Engineer: What are we starting from, and how does it sit? The target is a redoxin domain-containing protein from unclassified Actinomycetota: MGSTFGVGRQAPTFTLPATDGGTVSLSDYRGDWLPVLVFFVADDPRTLARLTAFSAAAEALWGLRGQLVGVAVAEPEDLRRVEESSGGLSFPLLSDADGRVSRSYSAFGGPGSEATPLAVVVDRSGKIVWSGRDDQATPMAVIAAFRDVVR

The starting design is a 64-residue minibinder: MEYLYPTPEMTEEELEIRGAIGMVKLLIIQAKENGDKEEIKKLKKELEELSELSYKKYLERKAQ

Co-folded model of the target and the binder:
């Protein structure tokens, strides 16, 4: 499979269901605000703590004109349950139920691969300008990377 | 799109204060992971002050 993901490449496009019944497309973020995509594992026991920390990061990014968006391989109702358990989040969760979008970002796939945390910063033109996996896909790392991108 | 944050009505100042709140929340999380009880106490006080300021700016905007 040829790579469609990498810093300097166009971010794979998507339109995915949100937990509120609507849809979100990557192209919705081609205005003044830069999107930050966070791919996460919905049924991991650490997910609530991670999403709570990313909710704080989402607020921190508002001052820098960043908009965080979460994506997981899960049905919308499962993600709604995660939102309810967190007490509410400052960013939307998108349902990638068949995993197709996550695989196009290499967040999930390949021989012996499992879904892993991945964060991606996308610029106004839709180009990937930063990405981080696993221990680099943390709220603080995302904010630091975003600051470097917007300087 | 129904979930775009922040709202168009928020001022630049409101966005900056909310960003500071977000950063303090992250620092509290880190301080808890480090077991730094004094830092947690300091940061929670800072969060209270920023939250009060955020609410004040919200009310000022709504009074316009």
């Amino acid at each position: 499979m040829g790579s469609t993901f990498g810093v300097g490449r166009q971010a794979p496009t998507f339109t995915l269901p949100a937990t509120d019944g609507g849809t979100v497309s990557l192209s919705d973020y081609r205005g003044d605000w830069l999107p930050v995509l966070v791919f996460f594992v919905a049924d991991d026991p650490r997910t609530l703590a991670r999403l709570t920390a990313f909710s704080a990061a989402a607020e921190a990014l508002w001052g820098l004109r960043g908009q965080l968006v979460g994506v997981a391989v899960a049905e919308p109702e499962d993600l709604r349950r995660v939102e309810e358990s967190s007490g509410g989040l400052s960013f939307p969760l998108l349902s990638d139920a068949d995993g197709r979008v996550s695989r196009s970002y290499s967040a999930f796939g390949g021989p012996g691969s499992e879904a892993t945390p991945l964060a991606v910063v996308v610029d106004r033109s839709g180009k990937i300008v930063w990405s981080g996996r696993d221990d680099q896909a943390t709220p603080m790392a995302v904010i630091a990377a975003f600051r470097d991108v917007v300087r | 799109m129904e979930y775009l944050y922040p709202t168009p009505e928020m001022t630049e100042e409101e966005l900056e204060i909310r960003g500071a709140i977000g950063m303090v929340k992250l620092l509290i999380i880190q301080a808890k992971e480090n077991g730094d009880k004094e830092e947690i106490k300091k940061l929670k006080k800072e969060l209270e002050e920023l939250s009060e300021l955020s609410y004040k700016k919200y009310l000022e905007r709504k009074a316009q």

Analyst: All structures and binding effects here are computed, not measured.

The binder's first helix lays M23, L26 and I29 across a nonpolar patch formed by target A53, A56, A57, A60, P139, M140 and I143. Binder R18 and K25 form salt bridges with target E59, and binder E12 with target R65. The target's W33 and W62 meet binder loop residue P6, with binder L15 also against W33 and R18 against W62. This design is our initial template, the running best on which replacements are made.

Engineer: What does Y5F do in the binder's loop?

Analyst: Predicted affinity is about the same. Tyrosine grazes target W62 and Q67, while phenylalanine, lacking the hydroxyl, rests on target P92 with no evident advantage. The template stays.

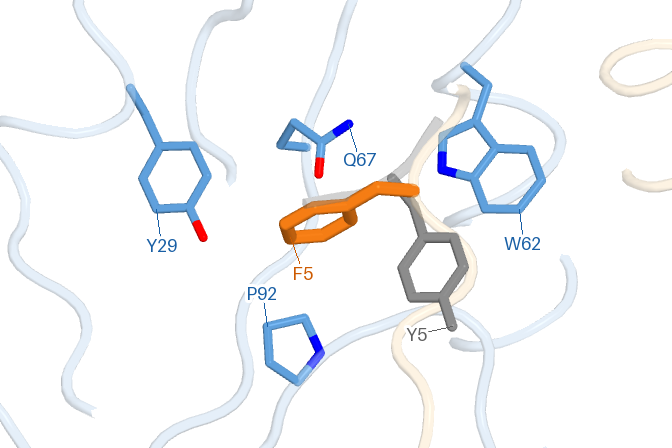
Y5F near target W62, Q67 and P92, with the old side chain gray, the new one orange and target residues blue. Dashes in these pictures mark polar contacts in a single prediction; some don't hold up in repeat predictions, and the text doesn't count them.

Engineer: And E2L, L4F and K25Q together?

Analyst: The calculation strongly disfavors them. Binder position 2 stays unengaged, and F4 reaches target W33 as binder L15 loses it. Neutral Q25 gives up the salt bridge to target E59 and only skims A56. That loss may matter, but this trial cannot separate the replacements.

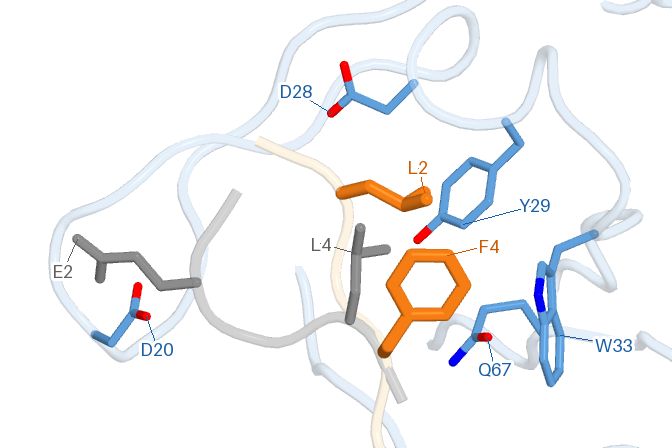
L4F and E2L, with target Y29, W33 and Q67.

Engineer: What about G22M, in the first helix?

Analyst: It is expected to hurt badly. Glycine lies lightly against target A56, E59 and A60, and with methionine the binder has no reliable predicted placement. There is probably no room for a long side chain.

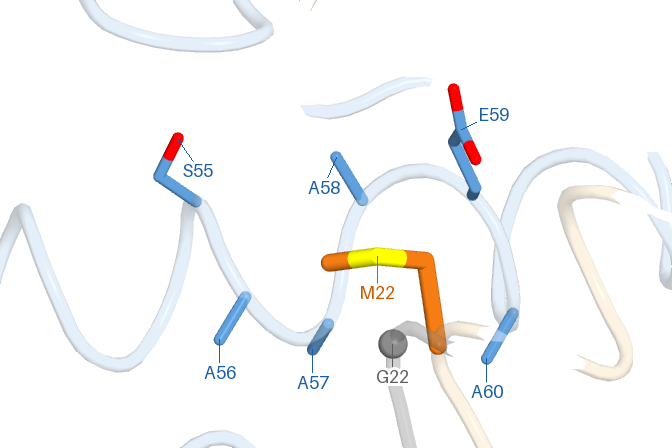
G22M beside target A56, E59 and A60.

Engineer: How does K25L fare?

Analyst: It is expected to reduce affinity sharply. Lysine lays its hydrocarbon stem on target A56 and pairs its charge with E59. The variant's pose is uncertain, but leucine, like glutamine, lacks that charge, suggesting the salt bridge matters.

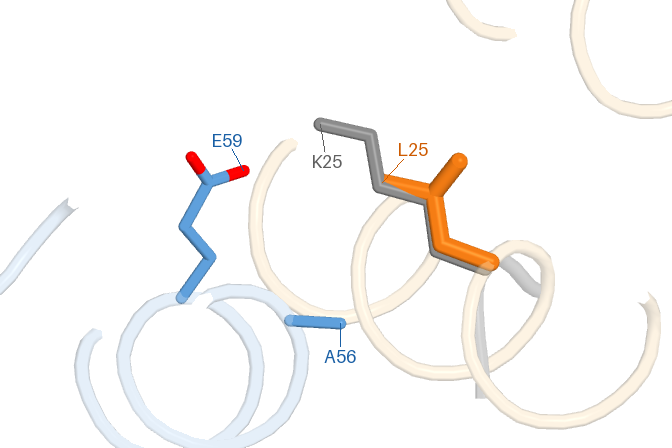
K25L with target A56 and E59.

Engineer: And R18K on the same helix?

Analyst: The calculation is indifferent, so arginine stays. Lysine still leans on target W62 but loses the salt bridge to E59. This bridge appears more dispensable than the one from binder K25.

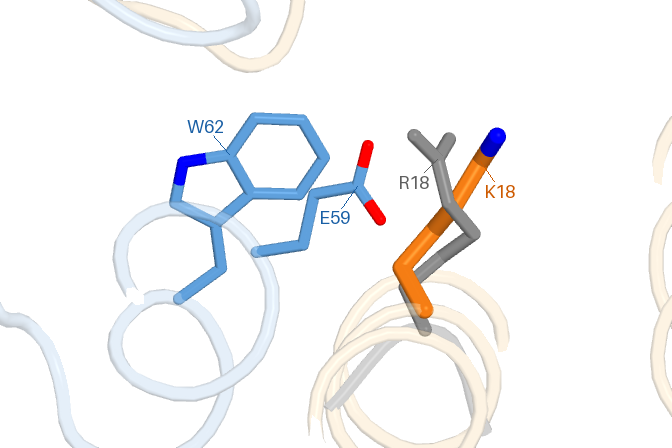
R18K with target E59 and W62.

Engineer: What happens with L4F, Y5N and L26Q?

Analyst: They are heavily disfavored by the calculation, and no dependable pose emerges. Binder L4 and Y5 make little contact in the template, whereas L26 nestles among target A53, A56, A57, P139 and M140. Burying a polar amide there could be costly, though its effect is not isolated.

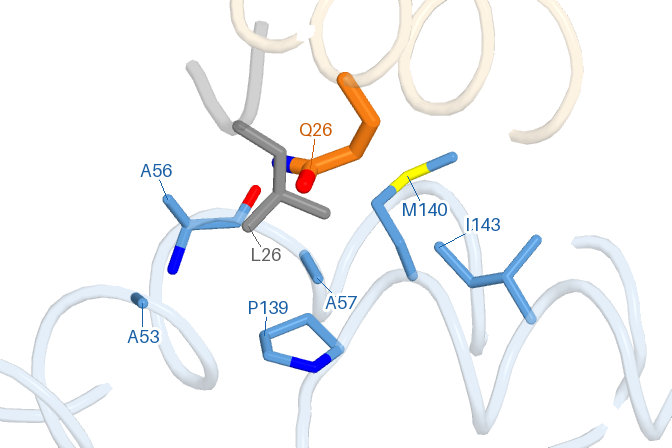
L26Q among target A53, A56, A57, P139 and M140.

Engineer: What does L4H give?

Analyst: Essentially no change in expected affinity, and it is not kept. Leucine has no lasting partner, and histidine only brushes target W62, L89 and S90.

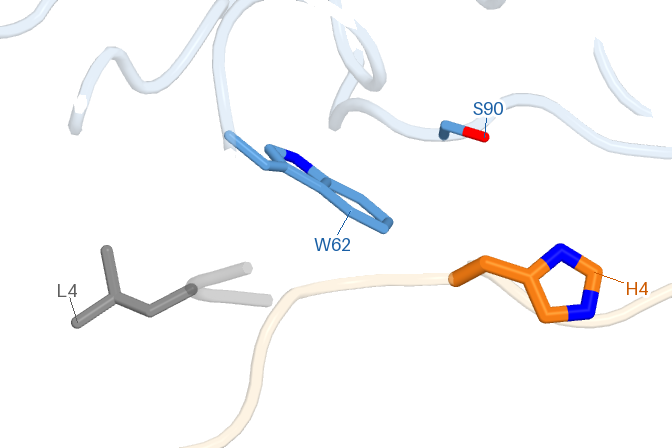
L4H near target W62 and S90, with the old binder overlaid on the new pose.

Engineer: And L26Y?

Analyst: A large reduction in affinity is expected. The binder can no longer be placed confidently. Leucine's nonpolar seat, between the target's alanines, P139 and M140, probably suits neither a bulky phenol ring nor a polar amide.

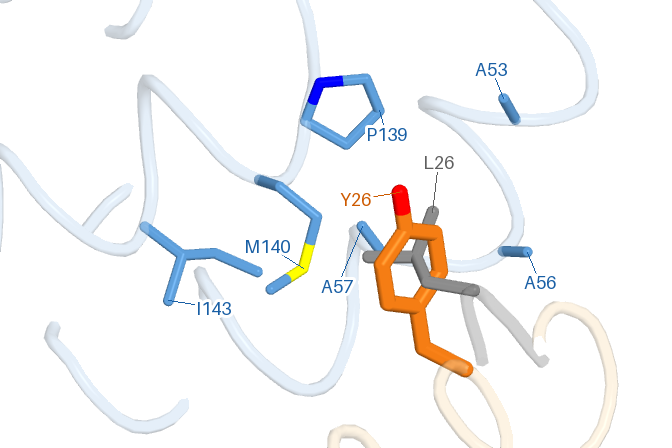
L26Y among target A53, A57, P139 and M140.

Engineer: How about L15Y, K25N and Q30E?

Analyst: The set is expected to hurt greatly. It alters binder L15, which rests on target W33, and removes the charge that pairs with target E59. Binder Q30 has no regular contact to lose. With the pose unresolved, the individual effects are unclear.

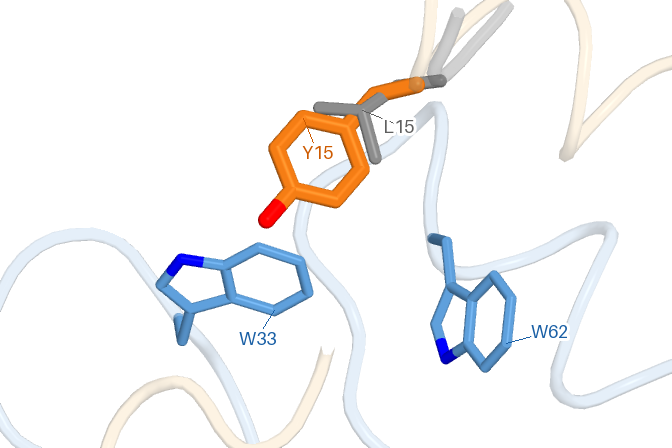
L15Y beside target W33 and W62.

Engineer: What does G19V do in the first helix?

Analyst: The calculation disfavors it by a wide margin. Glycine scarcely meets target E59 and A60, while valine presses on A60, W62 and G63. However, binder E12 loses target R65 and binder L15 loses target W33. The branched side chain may wedge that stretch of helix away.

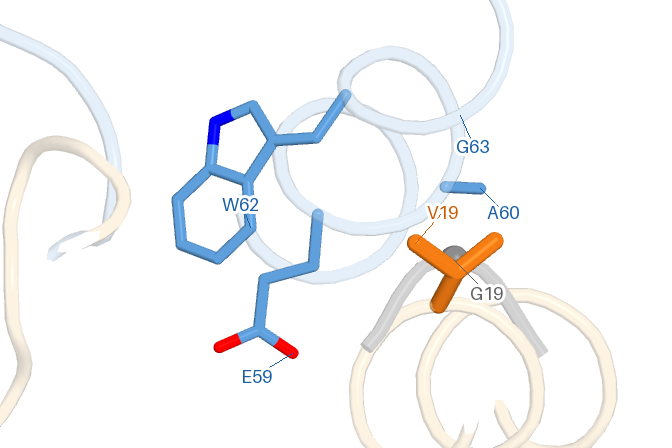
G19V with target A60, W62 and G63.

Engineer: And Y3L, L4Y and M23I?

Analyst: Predicted affinity hardly moves, so the template stands. Binder L3 meets target W62, while binder Y4 hydrogen-bonds to target T19 and E83, lies against D20, F91 and P92, and makes a backbone hydrogen bond with Q67. Binder E2 and Y5 gain contacts too. Binder I23 keeps target A60 and I143 but loses M140. Gains and losses may cancel, though the contacts cannot establish that.

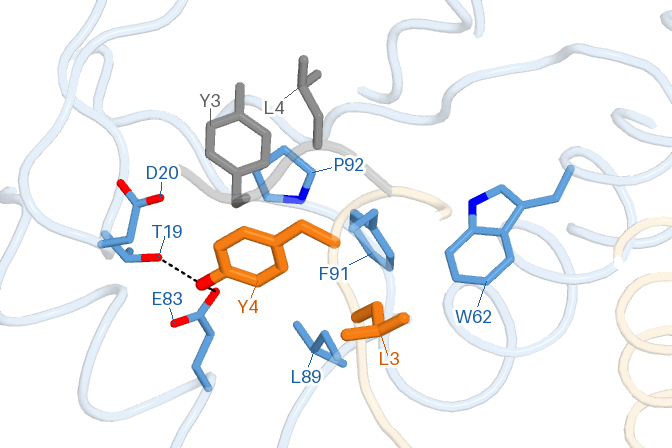
L4Y and Y3L near target T19, W62, E83 and P92, with the old binder overlaid on the new pose.

Engineer: What about L15F, G19W and Q30I?

Analyst: They are expected to reduce affinity severely, and the modelled placement is unreliable. Binder Q30 has no steady partner, but the rings add bulk facing target W33 and A60. Crowding at binder position 19 would fit the valine trial, without proving the cause.

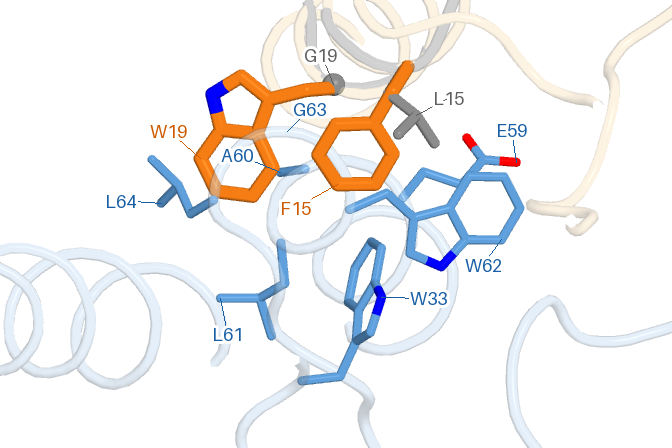
L15F and G19W near target W33, A60 and W62, with the variant overlaid on the earlier pose.

Engineer: And Y3F in the loop?

Analyst: It is expected neither to help nor to hurt. Tyrosine has no consistent target contact, and phenylalanine settles on target P92. As with Y5F, reaching that proline brings no evident gain, and the template is unchanged.

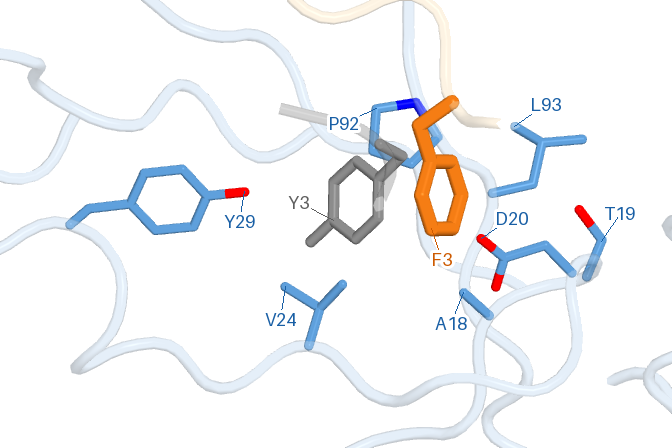
Y3F near target D20, Y29 and P92.

Engineer: How does G19S fare?

Analyst: It is expected to help. Where glycine makes only glancing contact, serine sits against target A60 and hydrogen-bonds to its backbone. It seems small enough to fit where valine disrupts, while its hydroxyl finds a partner. G19S joins the template.

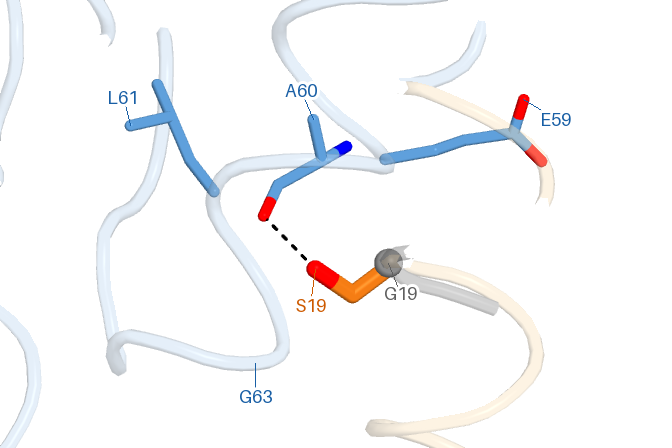
G19S beside target E59, A60 and G63.

Engineer: What about L4K, E16N and L27F?

Analyst: Together they are expected to enhance affinity, and all three enter the template. Binder K4 forms a salt bridge with target E83, where leucine had no partner. In the first helix, previously unengaged position 16 now grazes target G63, while position 27 loses its faint contact with target M140. Binder Y3 gains a backbone hydrogen bond to target S90, and binder M10 leaves target W62. The new charge pair may anchor the loop, but no replacement can be credited alone.

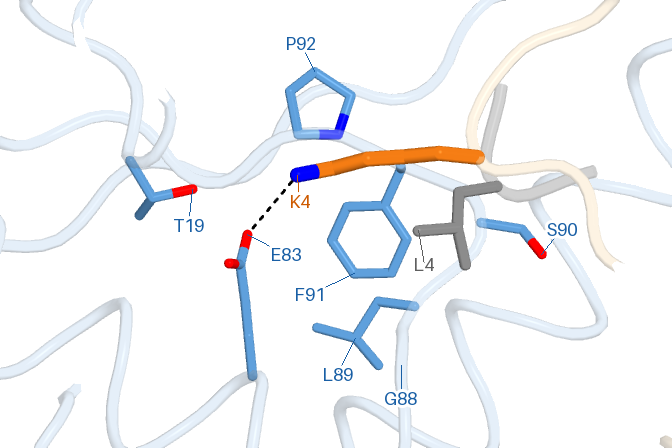
L4K near target E83, S90 and P92.

Engineer: And K4L, Y5K and Q30A?

Analyst: The calculation disfavors them, so they are not kept. Binder L4 forfeits the bridge to target E83 and only skims W62 and S90. Position 5 trades tyrosine's packing on target P92 for lysine's light touch on W62, and position 30 stays unengaged. Binder Y3 also loses target W62 and the bond to S90. The loop seems to loosen, and a lysine one position along does not restore the bridge.

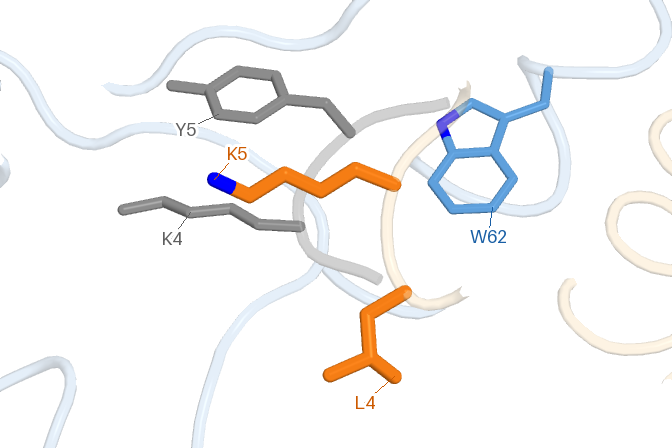
K4L and Y5K near target W62, with the old binder overlaid on the new pose.

Engineer: How about L15M, K25F and L26A?

Analyst: They are expected to hurt greatly, leaving no trustworthy pose. In the template, binder L15 rests on target W33 and W62, binder K25 pairs with target E59, and binder L26 fills the nonpolar patch. Losing the charge and underfilling the patch are plausible causes that this trial cannot separate.

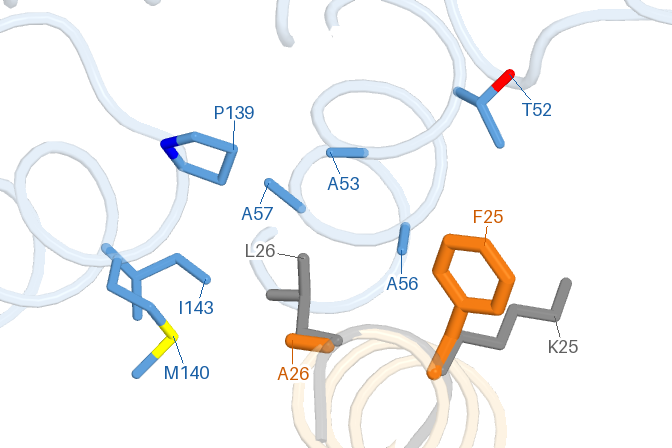
L26A and K25F near target A53, A56, P139 and M140, with the variant overlaid on the earlier pose.

Engineer: Which design comes out best overall?

Analyst: The template carrying L4K, E16N, G19S and L27F. The calculation strongly favors it over the start, and its interface is confidently predicted. Its sequence is: MEYKYPTPEMTEEELNIRSAIGMVKLFIIQAKENGDKEEIKKLKKELEELSELSYKKYLERKAQ

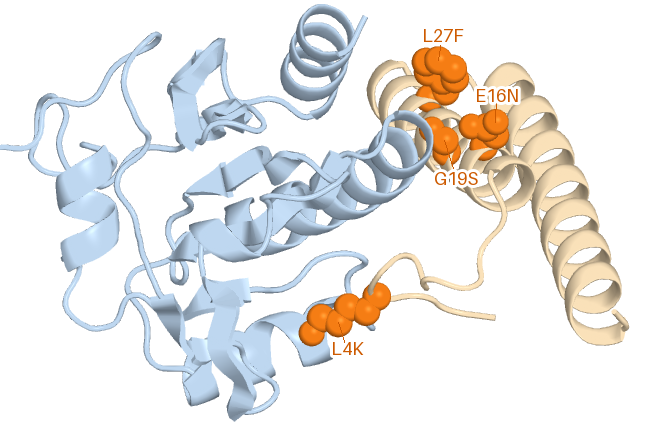
The final complex, with the target pale blue, the binder pale orange and side chains that differ from the start as orange spheres.

Engineer: So what does this target want from a binder?

Analyst: The predictions favor a helix presenting nonpolar M23, L26 and I29 to the target's alanine-rich patch, with leucine preferred at 26. They favor lysine at binder position 25 for target E59, glycine at 22, and serine at 19 for the backbone of target A60. Binder P6, L15 and R18 cover the target's W33 and W62, while binder E12 pairs with target R65. In the loop, lysine at 4 facing target E83 looks useful, though it is never tested alone.

They disfavor bulk at binder positions 19 and 22, loss of the charge at 25, and tyrosine at 26, where polar or very small residues probably fit poorly too. Extra loop packing alone brings no predicted gain.